Scientist: Which surface of the target does the binder cover?

Colleague: A largely hydrophobic sheet face on nitrogen regulatory protein P-II from Eubacteriales, bordered by exposed strand edges and a short helix. The 77-residue minibinder pairs its first and fourth strands with those edges. All structures and effects discussed here are a structural model's predictions, plausible but unverified by measurement.

Scientist: The target sequence is: MEQAFEHSMILVIANQGFSAEIMEAAKEAGATGGTVVHATGSGLENLETFFGMTLKPEKELILILTQQSLRKGIMQAVMKTHGSGTDADAFVFSLPVDQVVGLTSQKNHKDRNV

The starting binder, our first running best, is: DEEEVDFSVRAPGLEPDNDDDERIEIEIELINVDDEDEEDGTRKGILIITLYRKDGDEREPLRRVRQNVRYKNFNFR

Computed backbone of the complex, before any changes:
């Protein structure tokens, strides 16, 4: 089974308390959903090594799967209203995606070989 | 046995350090480890991010992180 993907995963790292606003900005730019991830315990320290950055306990990770064509607009919308210098102080980056399994918000796009 | 993968995403993508034919591949998995137990839809999970070296059909894990998390899905359908 061949899967050809035109999707990206957008990752947003931001101060807690702003995820609903960030998701609303993403929605206005065309996102169909996402996942907000909070640390338990002393924060996201296991992820700090992987991303090479300090993730204090008040940070949240937001994952937005989107079509590649919408990627730039969604990232710009989040950065414009919640980026560096705002209270949310969001850091935004993306990864191209060639395989998706099991997402409740995005798994229902039309792939006949699901 | 109460664990189930909520989603998994695979990203092709980082340029390799060593050889032109090697590729670094990233896999992000969110595993639900509990039933929903909060009014706002927040669930317990494990976020797993794995970095692979991929050479043709072979894939070797280079780095894996696991993080206990709480998470909430948003769906704008």
């Amino acid at each position: 089974m061949e899967q050809a993907f035109e999707h990206s995963m957008i990752l947003v790292i931001a101060n807690q308390g702003f995820s609903a606003e960030i998701m609303e900005a993403a929605k206005e730019a065309g996102a169909t959903g996402g996942t907000v991830v909070h640390a338990t315990g002393s924060g996201l320290e296991n992820l700090e090594t992987f991303f090479g950055m300090t993730l204090k306990p008040e940070k949240e990770l937001i994952l937005i799967l989107t079509q590649q064509s919408l990627r730039k607009g969604i990232m710009q919308a989040v950065m414009k209203t919640h980026g560096s210098g705002t209270d949310a102080d969001a850091f935004v980056f993306s990864l191209p995606v060639d395989q998706v399994v099991g997402l409740t918000s995005q798994k229902n796009h039309k792939d006949r070989n699901v | 046995d109460e664990e189930e993968v909520d989603f998994s995403v695979r990203a092709p993508g980082l340029e390799p350090d060593n050889d032109d034919d090697e590729r670094i591949e990233i896999e992000i998995e969110l595993i639900n480890v509990d039933d929903e137990d909060e009014e706002d839809g927040t669930r317990k999970g494990i976020l797993i991010i794995t970095l692979y070296r991929k050479d043709g059909d072979e894939r070797e894990p280079l780095r894996r992180v696991r993080q206990n998390v709480r998470y909430k899905n948003f769906n704008f359908r």

What happens with the binder swaps Ala11Gly/Asn75Arg?

Colleague: They are predicted to be tolerated, without improvement, so the running best stays. Removing the methyl group at binder position 11 loses contact with target Leu95. Arg75, like the asparagine, only grazes target Thr32 and Gly33. Neither original side chain seems essential.

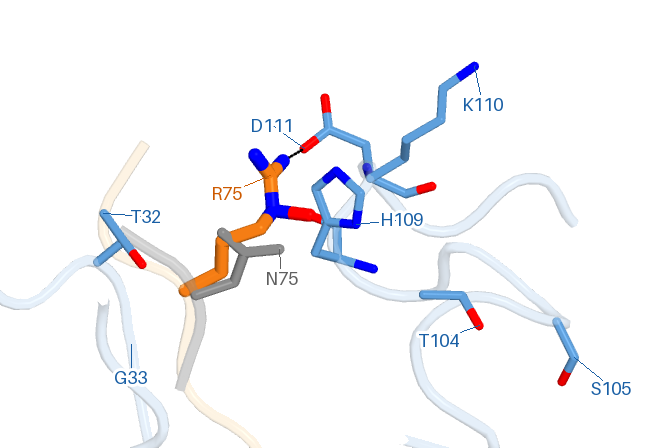
Asn75Arg near target Thr32, Gly33 and Ser105, with the old side chain gray, the new one orange and target residues blue. In every panel, a dashed line is a polar contact in that particular model; some don't hold up in repeat predictions, and the text doesn't count them.

Scientist: And Arg10Gly/Ile49Trp/Gln67Tyr/Asn73Tyr?

Colleague: That design is a far poorer predicted binder, with no reliable placement on the target. Glycine cannot keep Arg10's salt bridge to target Asp98, and tryptophan may crowd target Leu47, Phe50 and Phe51, where Ile49 sits. The tyrosines also replace hydrogen-bonding residues, so the blame cannot be assigned.

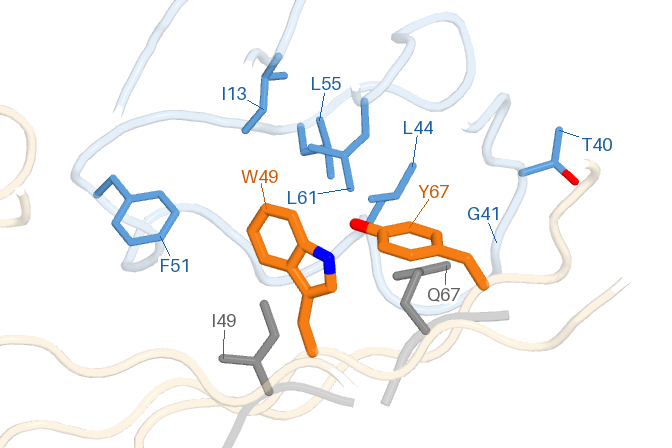
Gln67Tyr and Ile49Trp with target Thr40, Leu44, Phe51 and Leu61.

Scientist: What about Phe7Leu/Leu30Ile/Tyr71Phe/Phe74Lys?

Colleague: It comes out behind in the prediction. Binder Phe7 rests against target Thr35, Leu63 and Leu103, whereas leucine only skims that area. Lys74 keeps the backbone hydrogen bond to target Gly34 but loses the ring's contact with target Met23. Binder positions 30 and 71 change little in their contacts. Thinner hydrophobic packing plausibly explains the loss, though no swap is isolated.

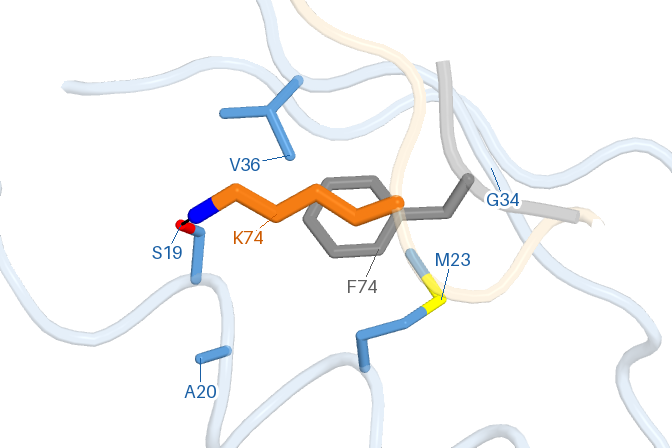
Phe74Lys with target Met23, Gly34 and Val36.

Scientist: How does Ile26Arg fare?

Colleague: Predicted binding is about unchanged. This second-strand residue trades contact with target Leu95 for target Phe50, while binder Val65 loses its own contact with that ring. Arginine's long hydrocarbon stem may partly stand in for isoleucine.

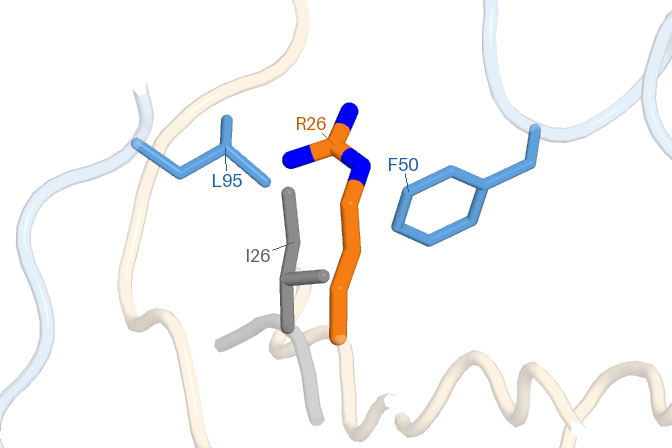
Ile26Arg with target Phe50 and Leu95.

Scientist: And Ile49Met/Gln67Glu?

Colleague: The pair comes out level in the prediction, so we keep the starting design. Methionine, flexible and nonpolar, covers the same target Leu47, Phe50 and Phe51 as isoleucine. Glu67 still hydrogen-bonds to target Asn46, though it gives up target Gly43 and Leu44.

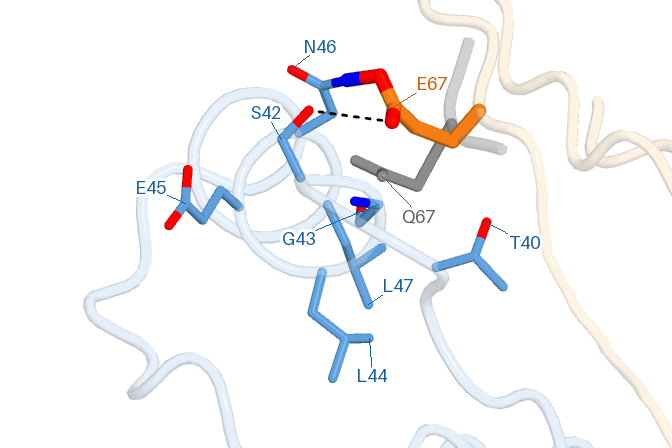
Gln67Glu with target Gly43, Leu44 and Asn46.

Scientist: What does Glu2Val/Glu3Leu/Phe7Trp/Gln67Lys do?

Colleague: It gives a better predicted binder, which becomes the running best. On the first strand, Trp7 keeps contact with target Thr35 and Leu63, reaches target Met9 and Gly102, and adds a hydrogen bond to that threonine. A larger ring with an NH donor seems suited to this partly polar patch. Lys67 loses glutamine's hydrogen bonds, and binder positions 2 and 3 make no lasting contact. Tryptophan is the likeliest contributor, but all four swaps arrive together and carry forward.

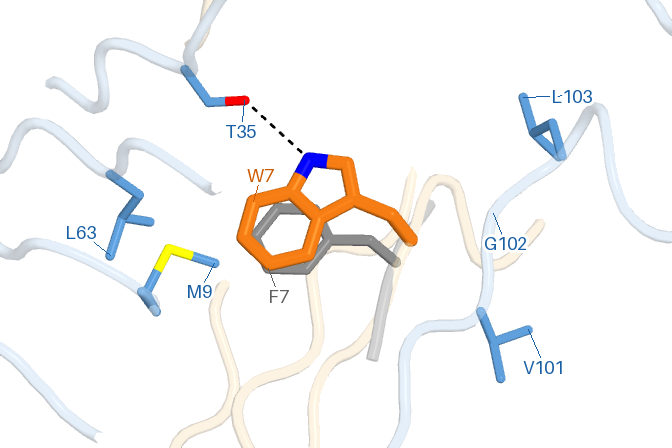
Phe7Trp with target Met9, Thr35, Leu63 and Gly102.

Scientist: What about Leu30Tyr/Ile49Phe/Phe74Ile/Phe76Tyr?

Colleague: That combination is predicted to be severely damaging, and its new contacts are too uncertain to read. In the running best, Phe74 and Phe76 lie against target Met23, Ile49 meets target Phe50, and Leu30 brushes target Thr35. Reshaping them all at once may spoil the fit.

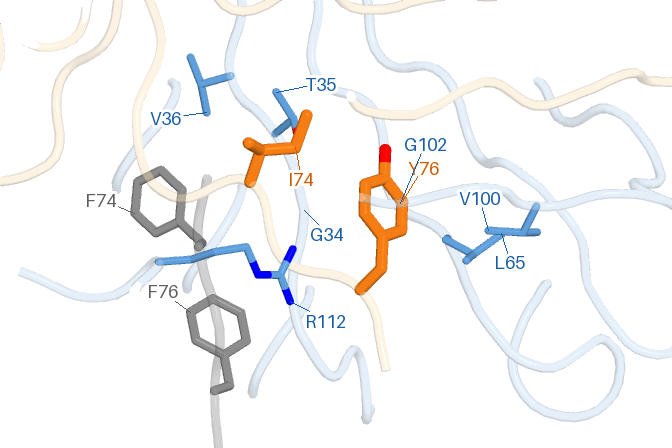
Phe76Tyr and Phe74Ile, laid onto the earlier design's pose, with target Gly34, Thr35 and Val36.

Scientist: And Ser8Tyr/Val65Leu?

Colleague: These are predicted to be tolerated but bring no gain. Tyr8 adds contact with target Gln99 and Val101 while keeping its backbone bond to the latter. Leu65 touches target Asn46 and Phe50, as valine does. Extra contact need not mean tighter predicted binding.

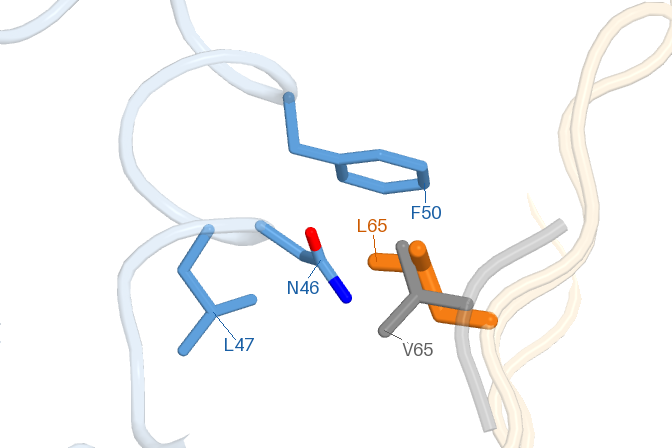
Val65Leu with target Asn46, Leu47 and Phe50.

Scientist: How about Ala11Lys/Ile28Val/Leu30Ala/Lys67Asn?

Colleague: It falls far behind in the prediction, with no dependable bound arrangement. Lysine would bring a charge to where Ala11 meets the nonpolar target Leu95. Binder Ile28, Leu30 and Lys67 touch the target only lightly, but shrinking the first two might loosen the binder's own packing. Either explanation is conjecture.

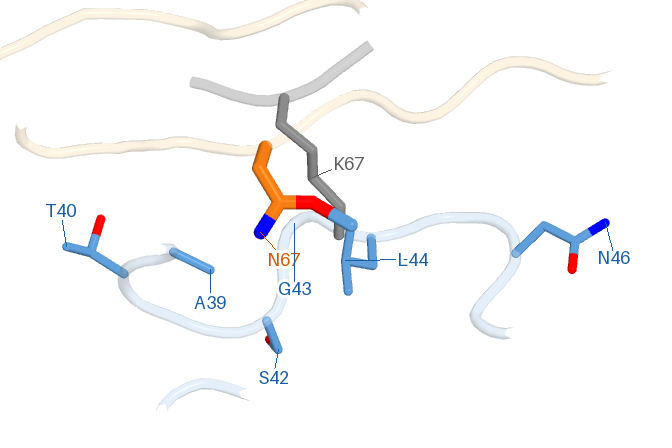
Lys67Asn with target Ser42, Gly43 and Asn46.

Scientist: What happens with Pro12Ile?

Colleague: The design is predicted to bind more tightly and becomes the running best. Ile12 still touches target Phe5 and now forms a backbone hydrogen bond with target Pro96. Proline has no backbone NH to donate, so replacing it probably extends the strand pairing. Binder Arg23 also gains a salt bridge to target Asp98. Here the gain belongs to a single swap.

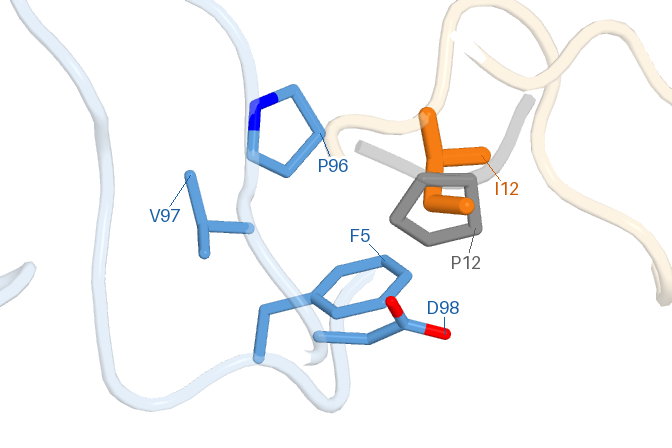
Pro12Ile with target Phe5, Pro96 and Asp98.

Scientist: And Trp7Phe/Lys67Gln?

Colleague: This design is predicted to bind more weakly. Phe7 loses the hydrogen bond to target Thr35 and contact with target Met9 and Gly102. Lys67, which in the running best now hydrogen-bonds to target Ser42, gives way to a glutamine resting on target Ala39. The reversal supports keeping Trp7 and Lys67, without separating their contributions.

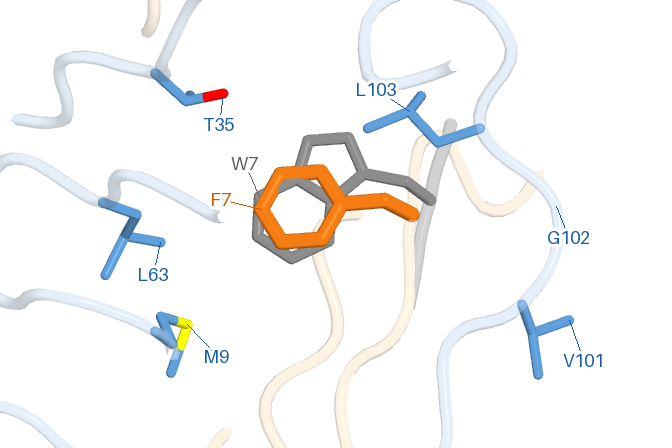
Trp7Phe with target Met9, Thr35, Leu63 and Leu103.

Scientist: What about Arg63Glu/Arg77Asn?

Colleague: It comes out neither ahead nor behind in the prediction. Glu63 loses arginine's hydrogen bond to target Thr49 but stays against target Phe50. Asn77 drops faint contacts at the binder's tail. Neither positive charge appears necessary.

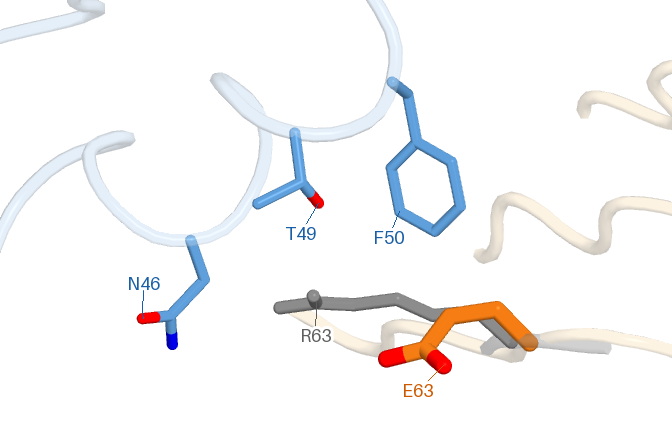
Arg63Glu with target Asn46, Thr49 and Phe50.

Scientist: And Ile12His/Glu15Asp/Arg63Ser/Phe74Val?

Colleague: Together they are predicted to be tolerated, leaving the running best in place. His12 keeps the backbone bond to target Pro96, consistent with the backbone mattering most there. It also hydrogen-bonds to target Asp98, which loses its salt bridge with binder Arg23. Val74 retains target Met23, Ser63 retains target Phe50, and Asp15 stays out of contact. Small gains and losses may cancel.

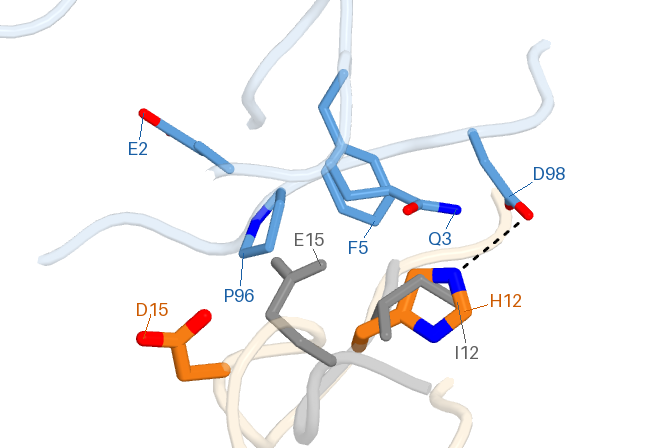
Ile12His and Glu15Asp with target Phe5, Pro96 and Asp98.

Scientist: How does Leu30Gln/Val69Ile do?

Colleague: It is a much poorer predicted binder. On the fourth strand, Val69 lies against target Val37, His38 and Ala39, whereas isoleucine keeps only the first. Gln30 loses a light touch on target Thr35, and binder Trp7 loses its hydrogen bond there. Extra bulk at 69 or polarity at 30 may disturb how the sheets meet.

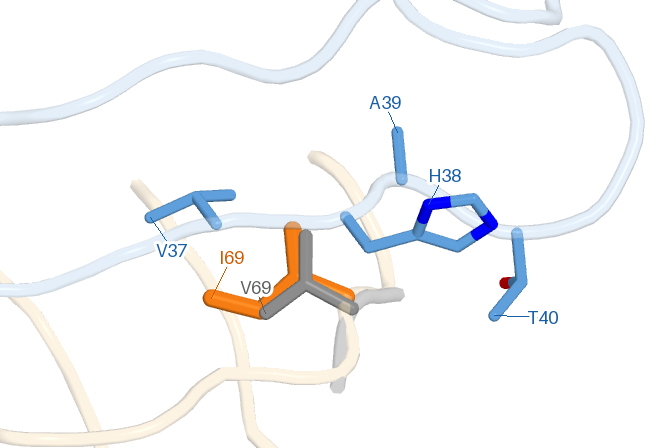
Val69Ile with target Val37, His38 and Ala39.

Scientist: What about Asp1Ser/Ala11Leu?

Colleague: The pair is predicted to be advantageous, and both swaps join the running best. Where alanine reaches only target Leu95, leucine also reaches target Met9 and Val97. Neighbouring first-strand residues gain contacts too, although binder Trp7 loses target Met9. Binder position 1 has no stable contact either way, so better filling of this hydrophobic patch is the likely, though not isolated, cause.

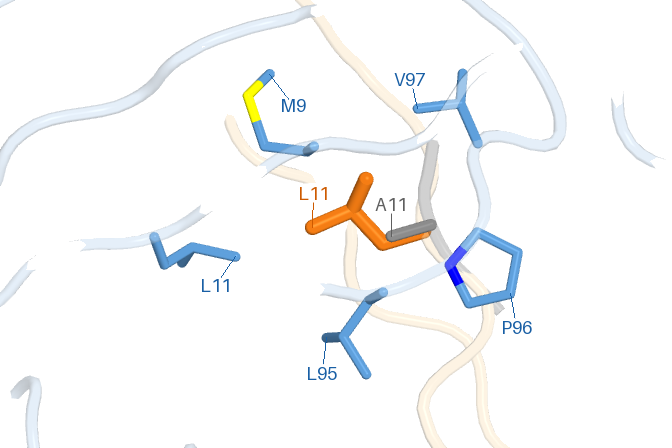
Ala11Leu with target Met9, Leu95 and Val97.

Scientist: And Arg10His/Phe76His?

Colleague: Those swaps are predicted to be damaging. Both histidines keep their backbone hydrogen bonds. However, His10 loses the salt bridge to target Asp98 and a side-chain hydrogen bond to target Gln99, while His76 loses contact with target Met23, Lys27 and Gly33. Strand pairing apparently cannot make up for these combined losses.

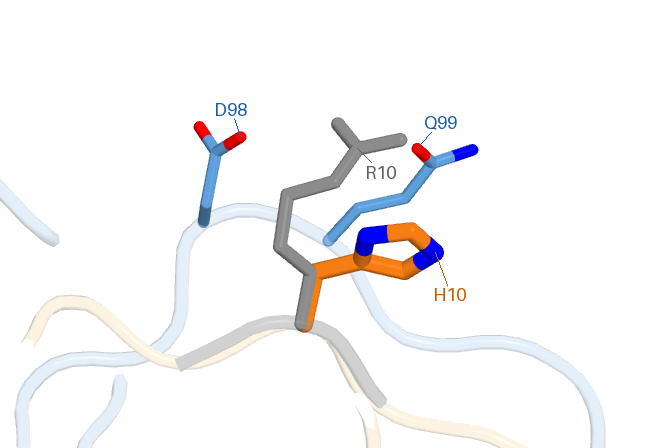
Arg10His with target Asp98 and Gln99.

Scientist: What does Leu47Arg/Ile49Phe/Lys72Gln/Asn75Leu do?

Colleague: The design is predicted to bind far more weakly, and no trustworthy complex emerges. Binder Leu47 sits near target Val37, Leu47 and Leu61, an oily setting likely to disfavor arginine, and Phe49 may crowd the target helix. Binder Lys72 bonds through its backbone and Asn75 makes only glancing contact, so those swaps seem less suspect.

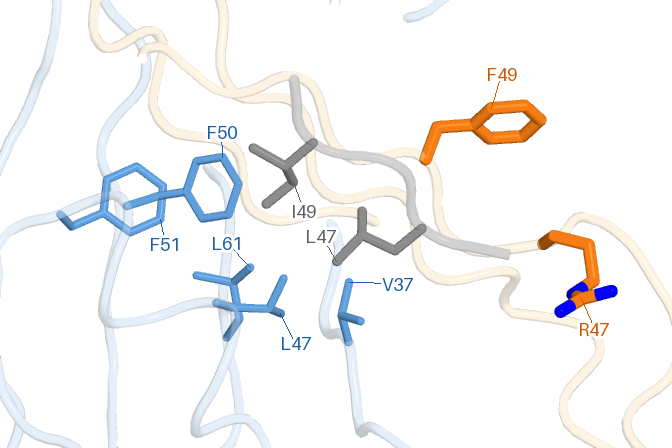
Ile49Phe and Leu47Arg, laid onto the earlier design's pose, with target Val37, Leu47, Phe50 and Phe51.

Scientist: And Ser8Lys/Ile49Leu?

Colleague: It comes out about even in the prediction and is not kept. Lys8 preserves the backbone bond to target Val101. Leu49 keeps target Leu47 and Phe50 and adds target Phe51, suggesting that a similarly sized nonpolar side chain serves equally well.

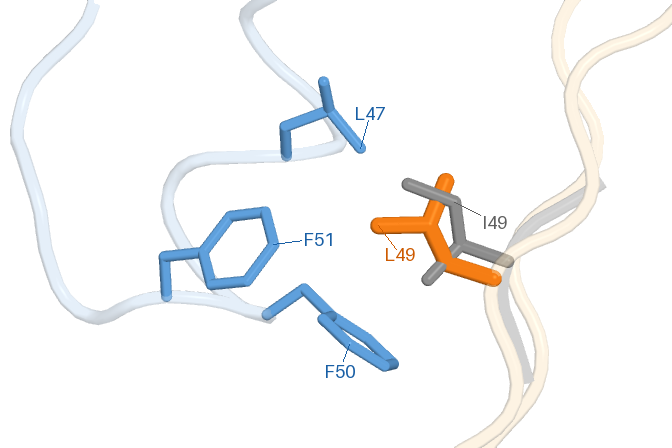
Ile49Leu with target Leu47, Phe50 and Phe51.

Scientist: Which design is best overall?

Colleague: The one carrying Asp1Ser/Glu2Val/Glu3Leu/Phe7Trp/Ala11Leu/Pro12Ile/Gln67Lys. It is a far better predicted binder than the start, with a confidently modelled interface. Its sequence is: SVLEVDWSVRLIGLEPDNDDDERIEIEIELINVDDEDEEDGTRKGILIITLYRKDGDEREPLRRVRKNVRYKNFNFR

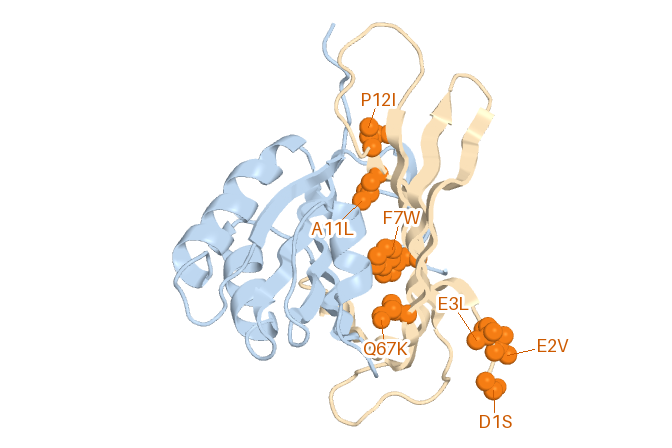
The whole final complex, with the target pale blue, the binder pale orange and side chains that differ from the start as orange spheres.

Scientist: So what does this target want from a binder?

Colleague: The predictions favor backbone pairing along both strand edges, with well-fitted nonpolar side chains between them. On the binder's first strand, they favor tryptophan at 7 beside target Thr35, arginine at 10 facing target Asp98, leucine at 11 against target Met9, Leu95 and Val97, and a backbone NH at 12 for target Pro96.

Elsewhere on the binder, they favor isoleucine, leucine or methionine at 49, valine at 69, and hydrophobic residues at 74 and 76 over target Met23. Lysine at 67 is supported only alongside Trp7. Binder positions 8 and 63 accept varied side chains.

The clearest thing to avoid is proline at binder position 12. The predictions also caution against aromatic rings at 49, positive charges at 11, 47 or 74, and replacing Arg10, Leu30, Val69 or Phe76, though each of those warnings comes from designs with several swaps.